Scientist: The target is photosystem I assembly protein Ycf3 from Euphyllophyta: MSAQSEGNYAEALQNYYEAMRLEIDPYDRSYILYNIGLIHTSNGEHTKALEYYFRALERNPFLPQAFNNMAVICHYRGEQAIQQGDSEMAEAWFDQAAEYWKQAITLTPGNYIEAQNWLMITRRFE

The starting antibody Fv, numbered sequentially along each chain, is: VH: QITLKESGPTLVKPTQTLTLTCTFSGFSLSTFGIMISWIRQPPGKALEWLALIALGDFKFNNPSLKSRLTVTKDTSKNQVVLTMTNMDPVDTATYYCARSEGMGGFNYWGQGTLVTVSS VL: DIQMTQSPSSLSTSVGDRVTITCRASQGISNKLAWYQQKPGKAPKLLIYEASNLQSGVASRFSGSGSGTDFTFTISSLQPEDVATYFCQQLHGSPLTFGQGTKLEIK

Predicted structure:
């Protein structure tokens, strides 16, 4: 990864941290936290991304995009666990992805068709 | 046919705890996209959203009241229960339970129950 | 919290007139806005969801428009049964919040 790419990432994070420090409205802080999560996702830092999405949702649970992005990360980790032969770990990650997708679908029932199909096929929709 | 109905006390003394039950029929909270909210309206004033509950562990309280509110469900009885502690005369309102489908708005409402808080 | 400011607070007009009520959000809420009608002693009734979609079973004289922060609710030709209080509500962020209402009366 180029130094320029890392510099833009660090600068973007610094700008969001400064905005969060100045922002008092809990709703606006949740949006800032969500965007920090997006930056970490783009940089492949999935543990950090999950942390920031979770903090955003604690302040404002009406962020279906945050639930979906968390589910995608969890699903990816489940696929990695399959490749490593760890079926118990894979099922744990898939169960977590399912819970997050259920929340995203609850908020916006028409938007996450692929997630709904996956929940139905894997029998995780209840 | 989808229905909701609020039940509980109509007169509560200051400092007491209010418990209201929403009994519904024609749907299940185990269904995707269905949420039930508690909403109150003081006489002559705007509606105030209190809390919501949905599938699984999805629930959230209005932050301004969060320490006073508990919302729970009993899916087998088609019931949602609101508990609100430390009642005060300013909490006098009509309390509604209402259903929404996603973030589309509250398309089904109970008839409401007036709760008066006074000595 | 996202504040919803309605205008006017009350309105008195004649049967057959066009009625316009506005609602302004303190920040962008996309199209996540609903309009309700409430008659005395009754629960609110959903009229418009997602800013412009007419709820099933609601008369076609009711409509809504707008996105972002500025929203408009219209009754194209006022009928006697439309005497009520009208509320907007945002569903974009927690807490969900309602406007203060517009009381509509017939002259």
């Amino acid at each position: 990864m180029s130094a320029q790419s890392e510099g833009n990432y660090a600068e973007a994070l610094q700008n969001y941290y400064e905005a969060m420090r100045l922002e008092i409205d809990p709703y606006d802080r949740s949006y800032i936290l969500y965007n920090i999560g997006l930056i970490h996702t783009s940089n492949g830092e999935h543990t950090k991304a999950l942390e920031y999405y979770f903090r955003a949702l604690e302040r404002n649970p009406f962020l279906p995009q945050a639930f979906n992005n968390m589910a995608v990360i969890c699903h990816y980790r489940g696929e990695q666990a399959i490749q490593q032969g760890d079926s118990e770990m894979a099922e744990a990650w898939f169960d977590q992805a399912a819970e997050y997708w259920k929340q995203a679908i609850t908020l916006t029932p028409g938007n996450y068709i692929e997630a709904q199909n996956w929940l139905m096929i894997t029998r995780r929709f209840e | 046919q989808i229905t909701l109905k609020e039940s509980g006390p109509t007169l509560v003394k200051p400092t007491q705890t209010l418990t209201l039950t929403c009994t519904f029929s024609g749907f299940s909270l185990s269904t995707f996209g269905i949420m039930i909210s508690w909403i109150r309206q003081p006489p002559g004033k705007a509606l105030e959203w209190l809390a919501l509950i949905a599938l699984g562990d999805f629930k959230f309280n209005n932050p301004s009241l969060k320490s006073r509110l508990t919302v729970t469900k009993d899916t087998s009885k088609n019931q949602v229960v609101l508990t609100m502690t430390n009642m005060d005369p300013v909490d006098t309102a009509t309390y509604y339970c209402a259903r929404s489908e996603g973030m589309g708005g509250f398309n089904y409402w109970g008839q409401g129950t007036l709760v008066t808080v006074s000595s | 919290d996202i504040q919803m400011t309605q205008s006017p607070s009350s309105l008195s007009t004649s049967v057959g007139d066009r009625v316009t009520i506005t609602c302004r959000a303190s920040q962008g809420i996309s199209n996540k806005l609903a309009w309700y009608q409430q008659k005395p002693g009754k629960a609110p009734k959903l009229l418009i969801y997602e800013a412009s979609n007419l709820q099933s079973g609601v008369a076609s004289r009711f409509s809504g428009s707008g996105s972002g922060t500025d929203f408009t609710f219209t009754i194209s030709s006022l009928q006697p049964e439309d005497v009520a209080t009208y509320f907007c509500q945002q569903l974009h962020g927690s807490p969900l919040t309602f406007g203060q209402g517009t009381k509509l009366e017939i002259k």

Colleague: All the structures and binding effects here are computed predictions, not experimental measurements.

Scientist: The first candidate changes heavy Phe32 to Tyr, heavy Gly56 to His, light Lys32 to Ile and light His92 to Tyr. What happens?

Colleague: Predicted binding is far weaker than for the starting design, which stays. Originally, heavy Phe32 in CDR-H1 lies against target Ile105, Leu119 and Phe125, and light His92 in CDR-L3 hydrogen-bonds to target Tyr27. The other two make no lasting contact. A new hydroxyl may suit that hydrophobic patch poorly, but the candidate has no reliable pose to show it.

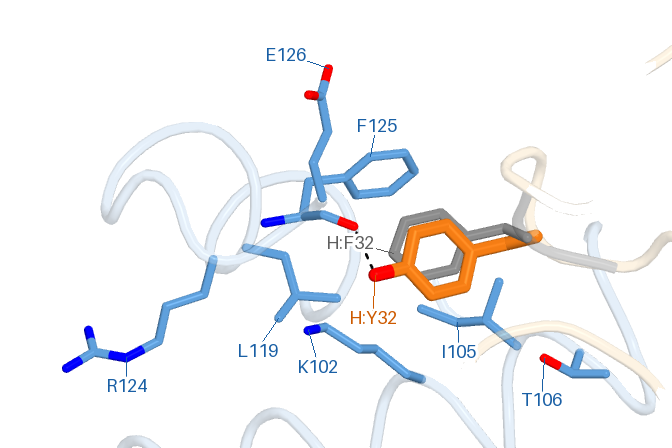
Heavy Phe32 to Tyr near target Ile105, Leu119 and Phe125, with the old side chain gray, the new one orange and target residues blue. In every panel, a dashed line is a polar contact in that particular model; a bond that most other predictions lack is treated as absent in the text.

Scientist: What about heavy Phe58 to Glu, heavy Phe60 to Leu, light His92 to Phe and light Ser94 to Met?

Colleague: That ranks far lower than the start. In CDR-H2, heavy Phe58 normally meets target Phe67, Gln103 and Leu107, while heavy Phe60 covers target Pro61. Light His92 and Ser94 supply hydrogen bonds. The new contacts are uncertain, but a carboxylate on a largely nonpolar surface could be costly.

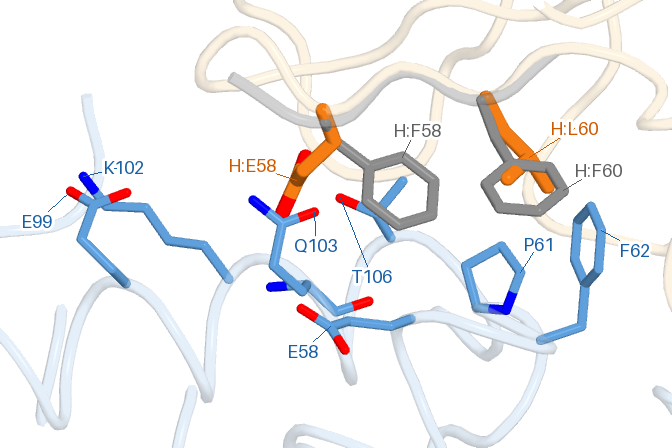
Heavy Phe58 to Glu and Phe60 to Leu, overlaid on the earlier pose near target Pro61, Phe62 and Gln103.

Scientist: And heavy Gly33 to Arg with light Leu96 to Asp?

Colleague: The pair is predicted to weaken binding greatly. Heavy Gly33 grazes target Ile105, Thr106 and Pro109, and light Leu96 rests on target Phe62. Without a dependable structure, I can only infer that arginine crowds the first site or aspartate spoils the hydrophobic contact at the second.

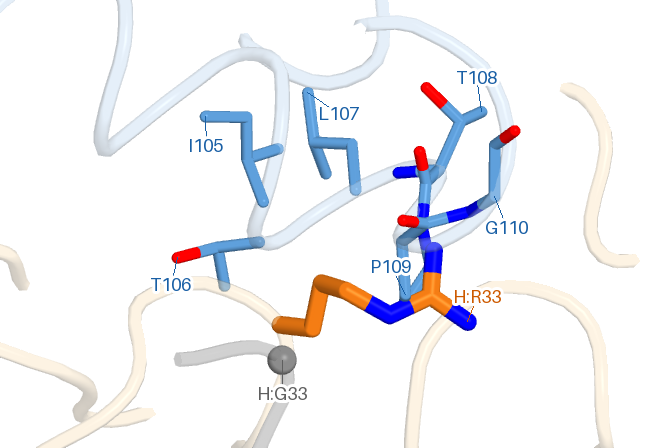
Heavy Gly33 to Arg, overlaid on the earlier pose near target Ile105, Thr106 and Pro109.

Scientist: How do heavy Phe32 to Leu and heavy Met103 to Leu fare?

Colleague: They are predicted to strengthen binding, and both carry forward in the best design so far. Heavy Leu32 keeps target Ile105 but trades Leu119 and Phe125 for Lys102. In CDR-H3, heavy Leu103 retains methionine's contacts with target Phe62 and Leu107, including a hydrogen bond between its backbone and that of Leu107. The less flexible leucine may pay a smaller price for settling there, though either mutation could be responsible.

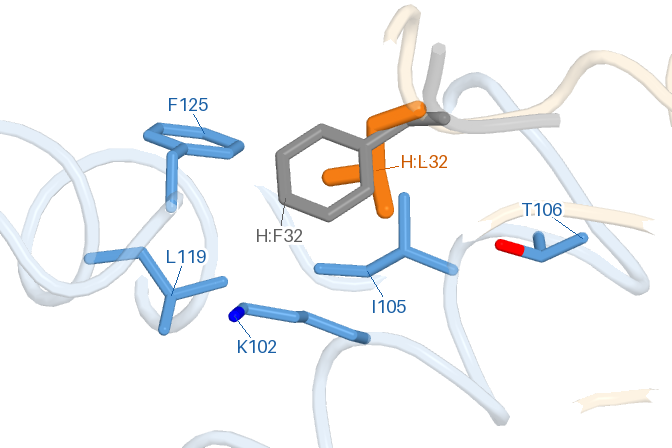
Heavy Phe32 to Leu beside target Lys102, Ile105, Leu119 and Phe125.

Scientist: On that background, what do heavy Phe58 to Arg and light Gly93 to Ala do?

Colleague: They give a much poorer predicted binder, with no trustworthy placement. Heavy Phe58 spans target Phe67, Gln103, Thr106 and Leu107, and a flexible, charged arginine probably replaces its ring badly. Light Gly93 skims target Tyr27, Asn60 and Phe62, so that change could matter too.

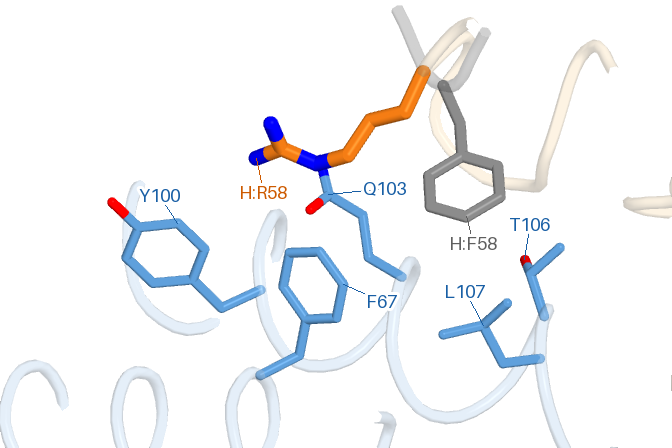
Heavy Phe58 to Arg, overlaid on the earlier pose near target Phe67, Gln103 and Leu107.

Scientist: Next is heavy Gly33 to Leu with light Ser94 to Gly.

Colleague: It ranks far lower than the best design so far. Light Ser94 sits against target Pro61 and Phe62, and its backbone hydrogen-bonds to target Asn60. Glycine could keep that bond but may loosen the loop, while leucine adds bulk at heavy 33. The resulting arrangement is unresolved.

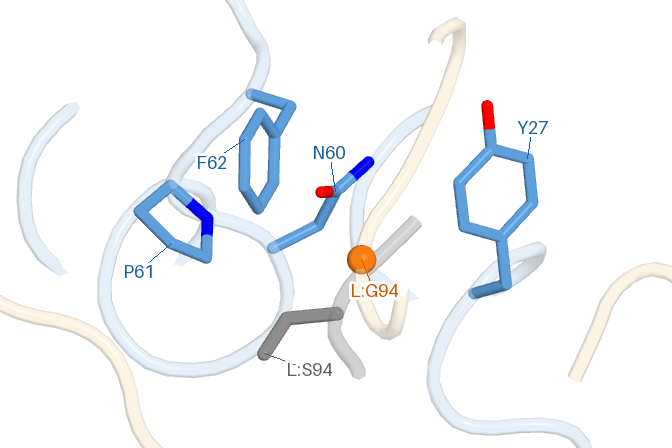
Light Ser94 to Gly beside target Asn60, Pro61 and Phe62.

Scientist: Suppose heavy Gly33 to Leu comes with heavy Glu101 to Ala, light Ser94 to Ile and light Pro95 to Met?

Colleague: Predicted binding is again much weaker. Heavy Glu101 only brushes target Pro109, and light Pro95 has no stable contact, although its rigidity may position light 94 against the target. With the new geometry unclear, a reshaped CDR-L3 and crowding at heavy 33 are both plausible.

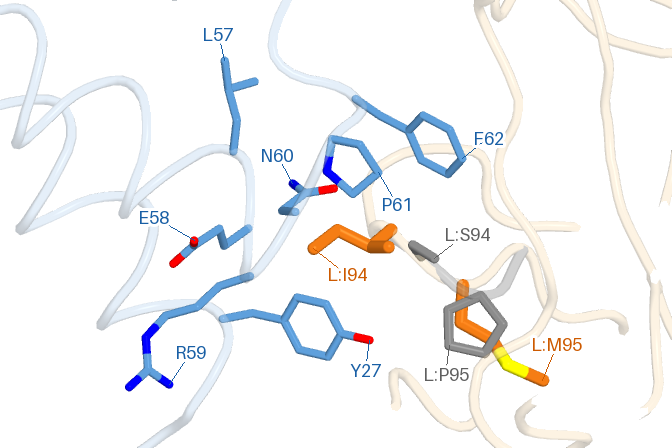
Light Ser94 to Ile and Pro95 to Met, overlaid on the earlier pose near target Asn60, Pro61 and Phe62.

Scientist: What about heavy Ala54 to Gly and heavy Leu103 to Met?

Colleague: They are predicted to impair binding. Heavy 54 loses its faint contact with target Thr106. Heavy Met103 still reaches target Phe62 and Leu107, but the backbone hydrogen bond disappears. Methionine makes that bond in the starting design, so the side chain alone doesn't explain its loss.

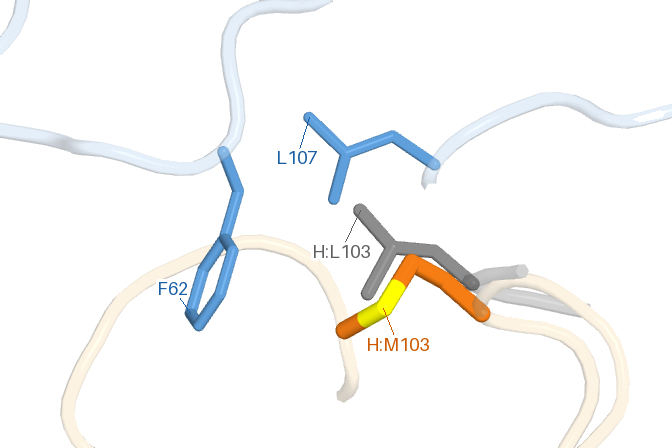
Heavy Leu103 to Met beside target Phe62 and Leu107.

Scientist: And heavy Gly33 to Gln with heavy Leu103 to Ile?

Colleague: This candidate ranks lower. Heavy Gln33 makes fuller contact with target Ile105 and Pro109 than glycine does, and heavy Ile103 preserves leucine's packing and backbone bond. The contacts don't account for the decline.

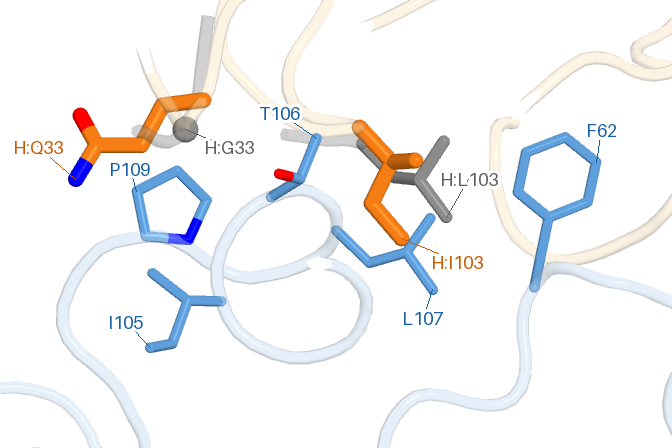
Heavy Leu103 to Ile and Gly33 to Gln among target Phe62, Ile105, Leu107 and Pro109.

Scientist: What follows from heavy Gly33 to Asp and heavy Gly102 to Glu?

Colleague: They are predicted to weaken binding sharply. Both glycines lightly touch the target around Thr106 and Pro109. Their replacements can't be placed with confidence, but two carboxylates beside this uncharged stretch might lose contact with water without gaining a compensating partner.

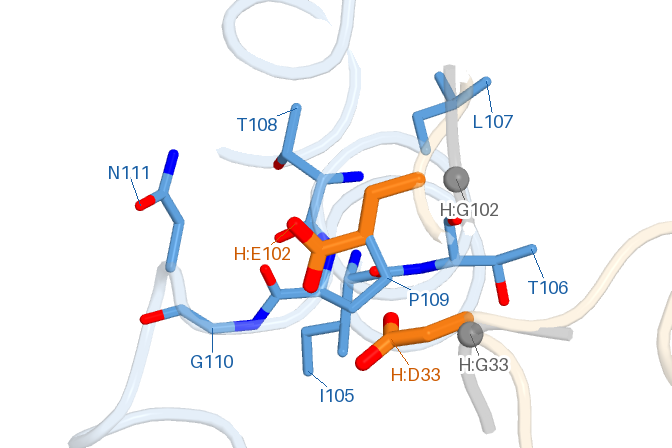
Heavy Gly33 to Asp and Gly102 to Glu, overlaid on the earlier pose near target Thr106, Leu107 and Pro109.

Scientist: Consider heavy Phe58 to Ile, light Gln27 to Val, light Pro95 to Tyr and light Leu96 to Phe.

Colleague: That is a far poorer predicted binder, with no reliable pose. It alters heavy Phe58 at target Phe67 and Leu107, light Gln27 at target Tyr27, and light Leu96 at target Phe62, and removes the neighboring proline. Heavy 58 and light 96 stay hydrophobic, so shape may matter too, but no single cause is isolated.

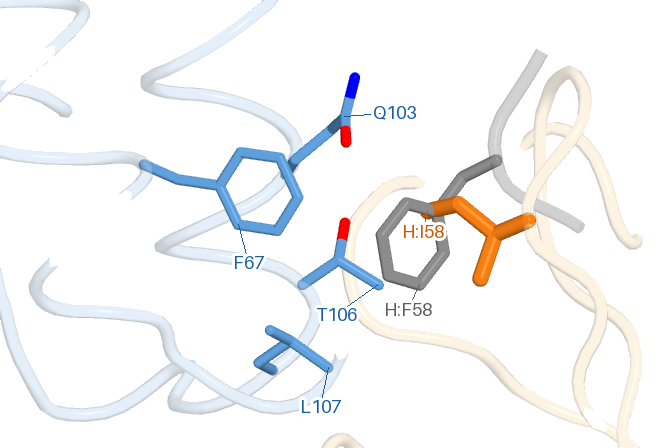
Heavy Phe58 to Ile beside target Phe67, Gln103, Thr106 and Leu107.

Scientist: How about heavy Phe60 to Tyr with heavy Leu103 to Ile?

Colleague: Predicted binding is essentially unchanged, and neither is kept. Heavy Tyr60 meets target Pro61 as phenylalanine does, and heavy Ile103 again reproduces leucine's contacts. Isoleucine's apparent tolerance here suggests that heavy Gln33 is the liability in the earlier pairing.

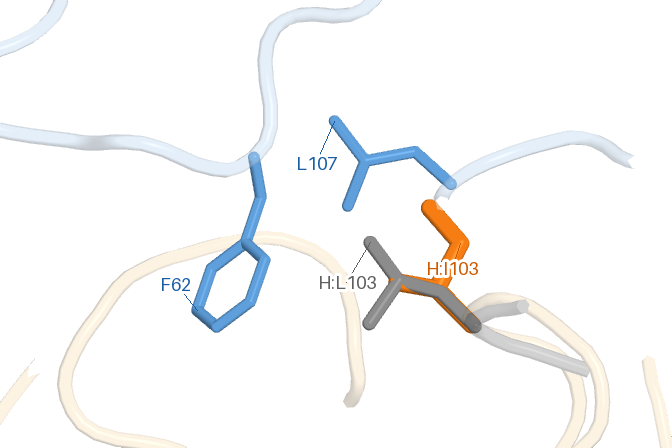
Heavy Leu103 to Ile beside target Phe62 and Leu107.

Scientist: What do heavy Phe60 to Val and light His92 to Tyr do?

Colleague: They are predicted to improve binding, and both join the best design so far. Heavy Val60 reaches target Phe62 as well as Pro61, perhaps because a smaller side chain allows a closer fit. Light His92 by now only grazes target Asn60 and Phe62, whereas Tyr92 forms a backbone hydrogen bond to Asn60, and light Ser94 loses its own. The same tyrosine appears in the first candidate, so a group's outcome needn't apply to each member.

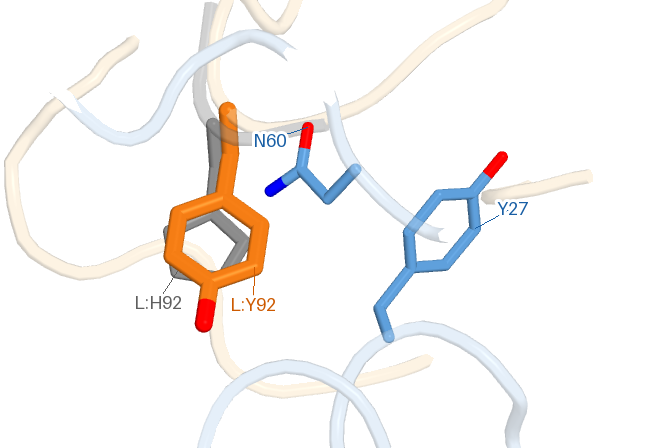
Light His92 to Tyr beside target Tyr27 and Asn60.

Scientist: Then take heavy Leu32 to Phe, heavy Gly33 to Lys, heavy Leu55 to Asn and light Leu96 to Asp.

Colleague: The combination ranks far lower. In the best design so far, heavy Leu32 contacts target Lys102 and Ile105, while target Thr106 hydrogen-bonds to the heavy Gly33 backbone and touches heavy Leu55. No clear pose emerges for the candidate. As before, it puts a long, charged residue at heavy 33 and aspartate where light Leu96 meets target Phe62, and either could be disruptive.

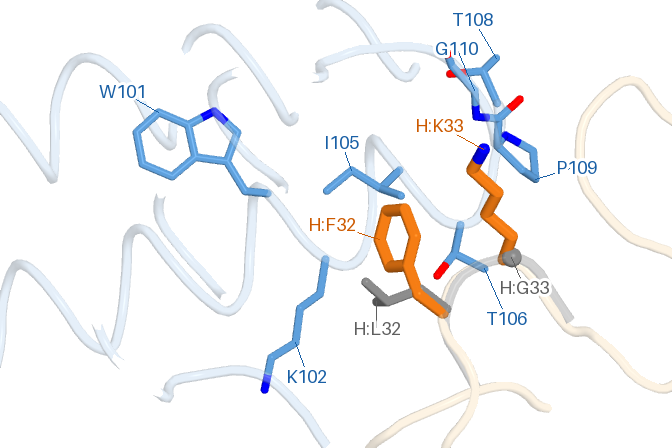
Heavy Leu32 to Phe and Gly33 to Lys, overlaid on the earlier pose near target Lys102, Ile105 and Thr106.

Scientist: What about heavy Leu55 to Pro, heavy Gly56 to Ser, heavy Gly104 to Arg and light Ser94 to Asn?

Colleague: Predicted binding is stronger, and all four carry forward. Heavy Pro55 touches target Thr106 less than leucine does. Where neither glycine has a steady contact, heavy Ser56 now rests against target Lys102 and heavy Arg104 brushes target Pro109. Light Asn94 keeps serine's packing with target Pro61 and Phe62, and its backbone bond, which by now goes to target Tyr27. The added Lys102 contact may help, but the effects can't be separated.

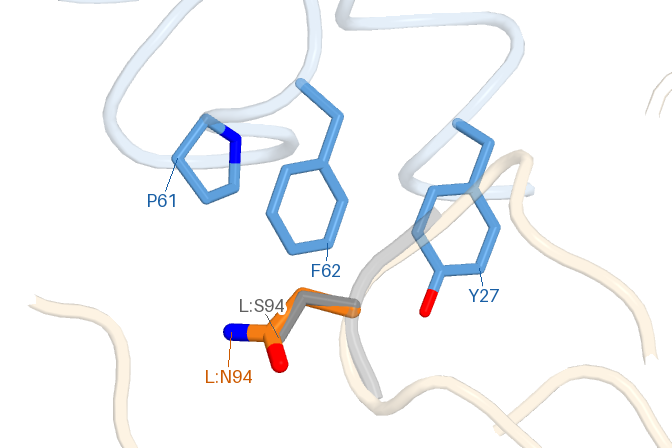
Light Ser94 to Asn beside target Tyr27, Pro61 and Phe62.

Scientist: And light Gln27 to Trp with light Gly93 to Tyr?

Colleague: They rank about level with the best design so far, which stays. In CDR-L1, light Trp27 extends beyond target Tyr27 to Asp25 and Asp28, and light Tyr93 makes fuller contact than glycine with target Tyr27 and Asn60. The backbones of light Asp1 and Ile2 gain hydrogen bonds to target Tyr27, and heavy Phe58 reaches target Pro61. Why these extra contacts bring no predicted gain is unclear.

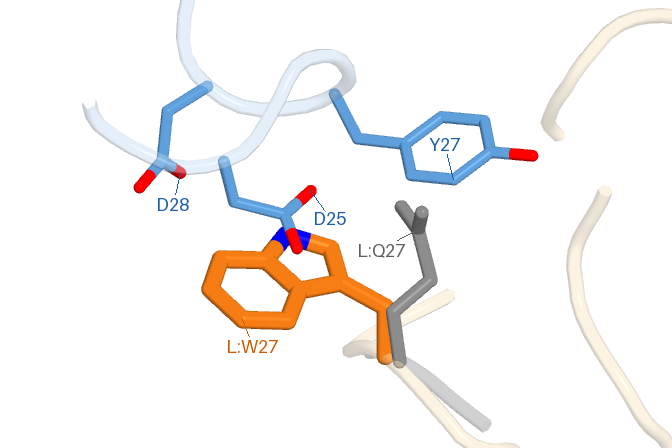
Light Gln27 to Trp beside target Asp25, Tyr27 and Asp28.

Scientist: What happens with heavy Leu32 to Pro, heavy Gly33 to Asp, heavy Phe58 to Asp and light Pro95 to Leu?

Colleague: They are predicted to impair binding severely. The three original heavy residues engage the target helix from Lys102 to Leu107, while light Pro95 just reaches target Tyr27. The new placement is uncertain, but aspartates probably suit that helical face poorly, and adding or removing proline may distort the loops.

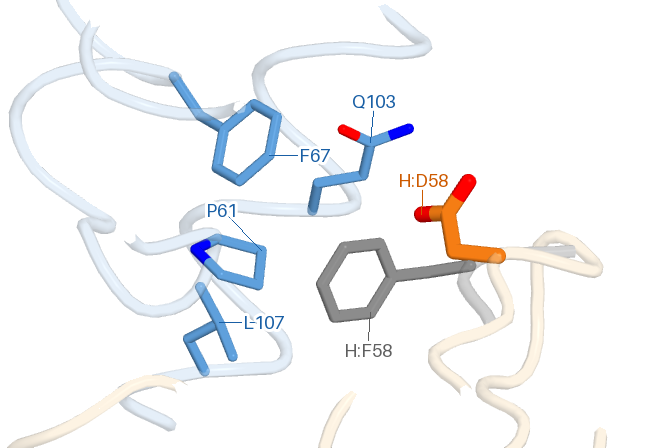
Heavy Phe58 to Asp, overlaid on the earlier pose near target Phe67, Gln103 and Leu107.

Scientist: Which design is best overall?

Colleague: The one with heavy Leu32, Pro55, Ser56, Val60, Leu103 and Arg104, plus light Tyr92 and Asn94. It ranks far higher than the start, with moderate confidence in its predicted interface. Its sequence is: VH: QITLKESGPTLVKPTQTLTLTCTFSGFSLSTLGIMISWIRQPPGKALEWLALIAPSDFKVNNPSLKSRLTVTKDTSKNQVVLTMTNMDPVDTATYYCARSEGLRGFNYWGQGTLVTVSS VL: DIQMTQSPSSLSTSVGDRVTITCRASQGISNKLAWYQQKPGKAPKLLIYEASNLQSGVASRFSGSGSGTDFTFTISSLQPEDVATYFCQQLYGNPLTFGQGTKLEIK

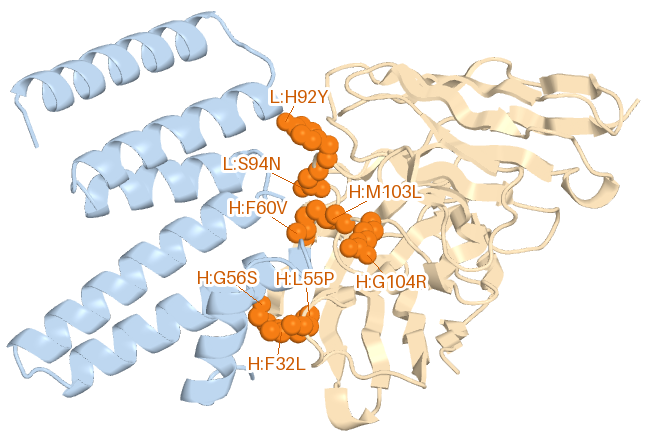
The final complex, with the target pale blue, the binder pale orange and side chains that differ from the start as orange spheres.

Scientist: So what does this target want from a binder?

Colleague: The predictions favor hydrophobic cover for the target's Pro61 and Phe62 loop and the helix carrying Ile105 and Leu107. That means phenylalanine at heavy 58, leucine at heavy 32 and light 96, valine at heavy 60, and leucine or perhaps isoleucine at heavy 103. The unchanged heavy Met35 and Leu52 complete this surface at target Thr106 and Phe62.

Around it, they favor a small serine at heavy 56, tyrosine at light 92 against target Tyr27, and serine or asparagine at light 94. Backbone hydrogen bonds link heavy 33 and 103 to target Thr106 and Leu107, and light 92 and 94 to target Asn60 and Tyr27.

They disfavor replacing heavy Gly33, putting charge at heavy 58 or aspartate at light 96, and removing light Pro95, while extra aromatic bulk at light 27 and 93 brings no predicted benefit. Every candidate combines mutations, so each of these preferences remains an inference.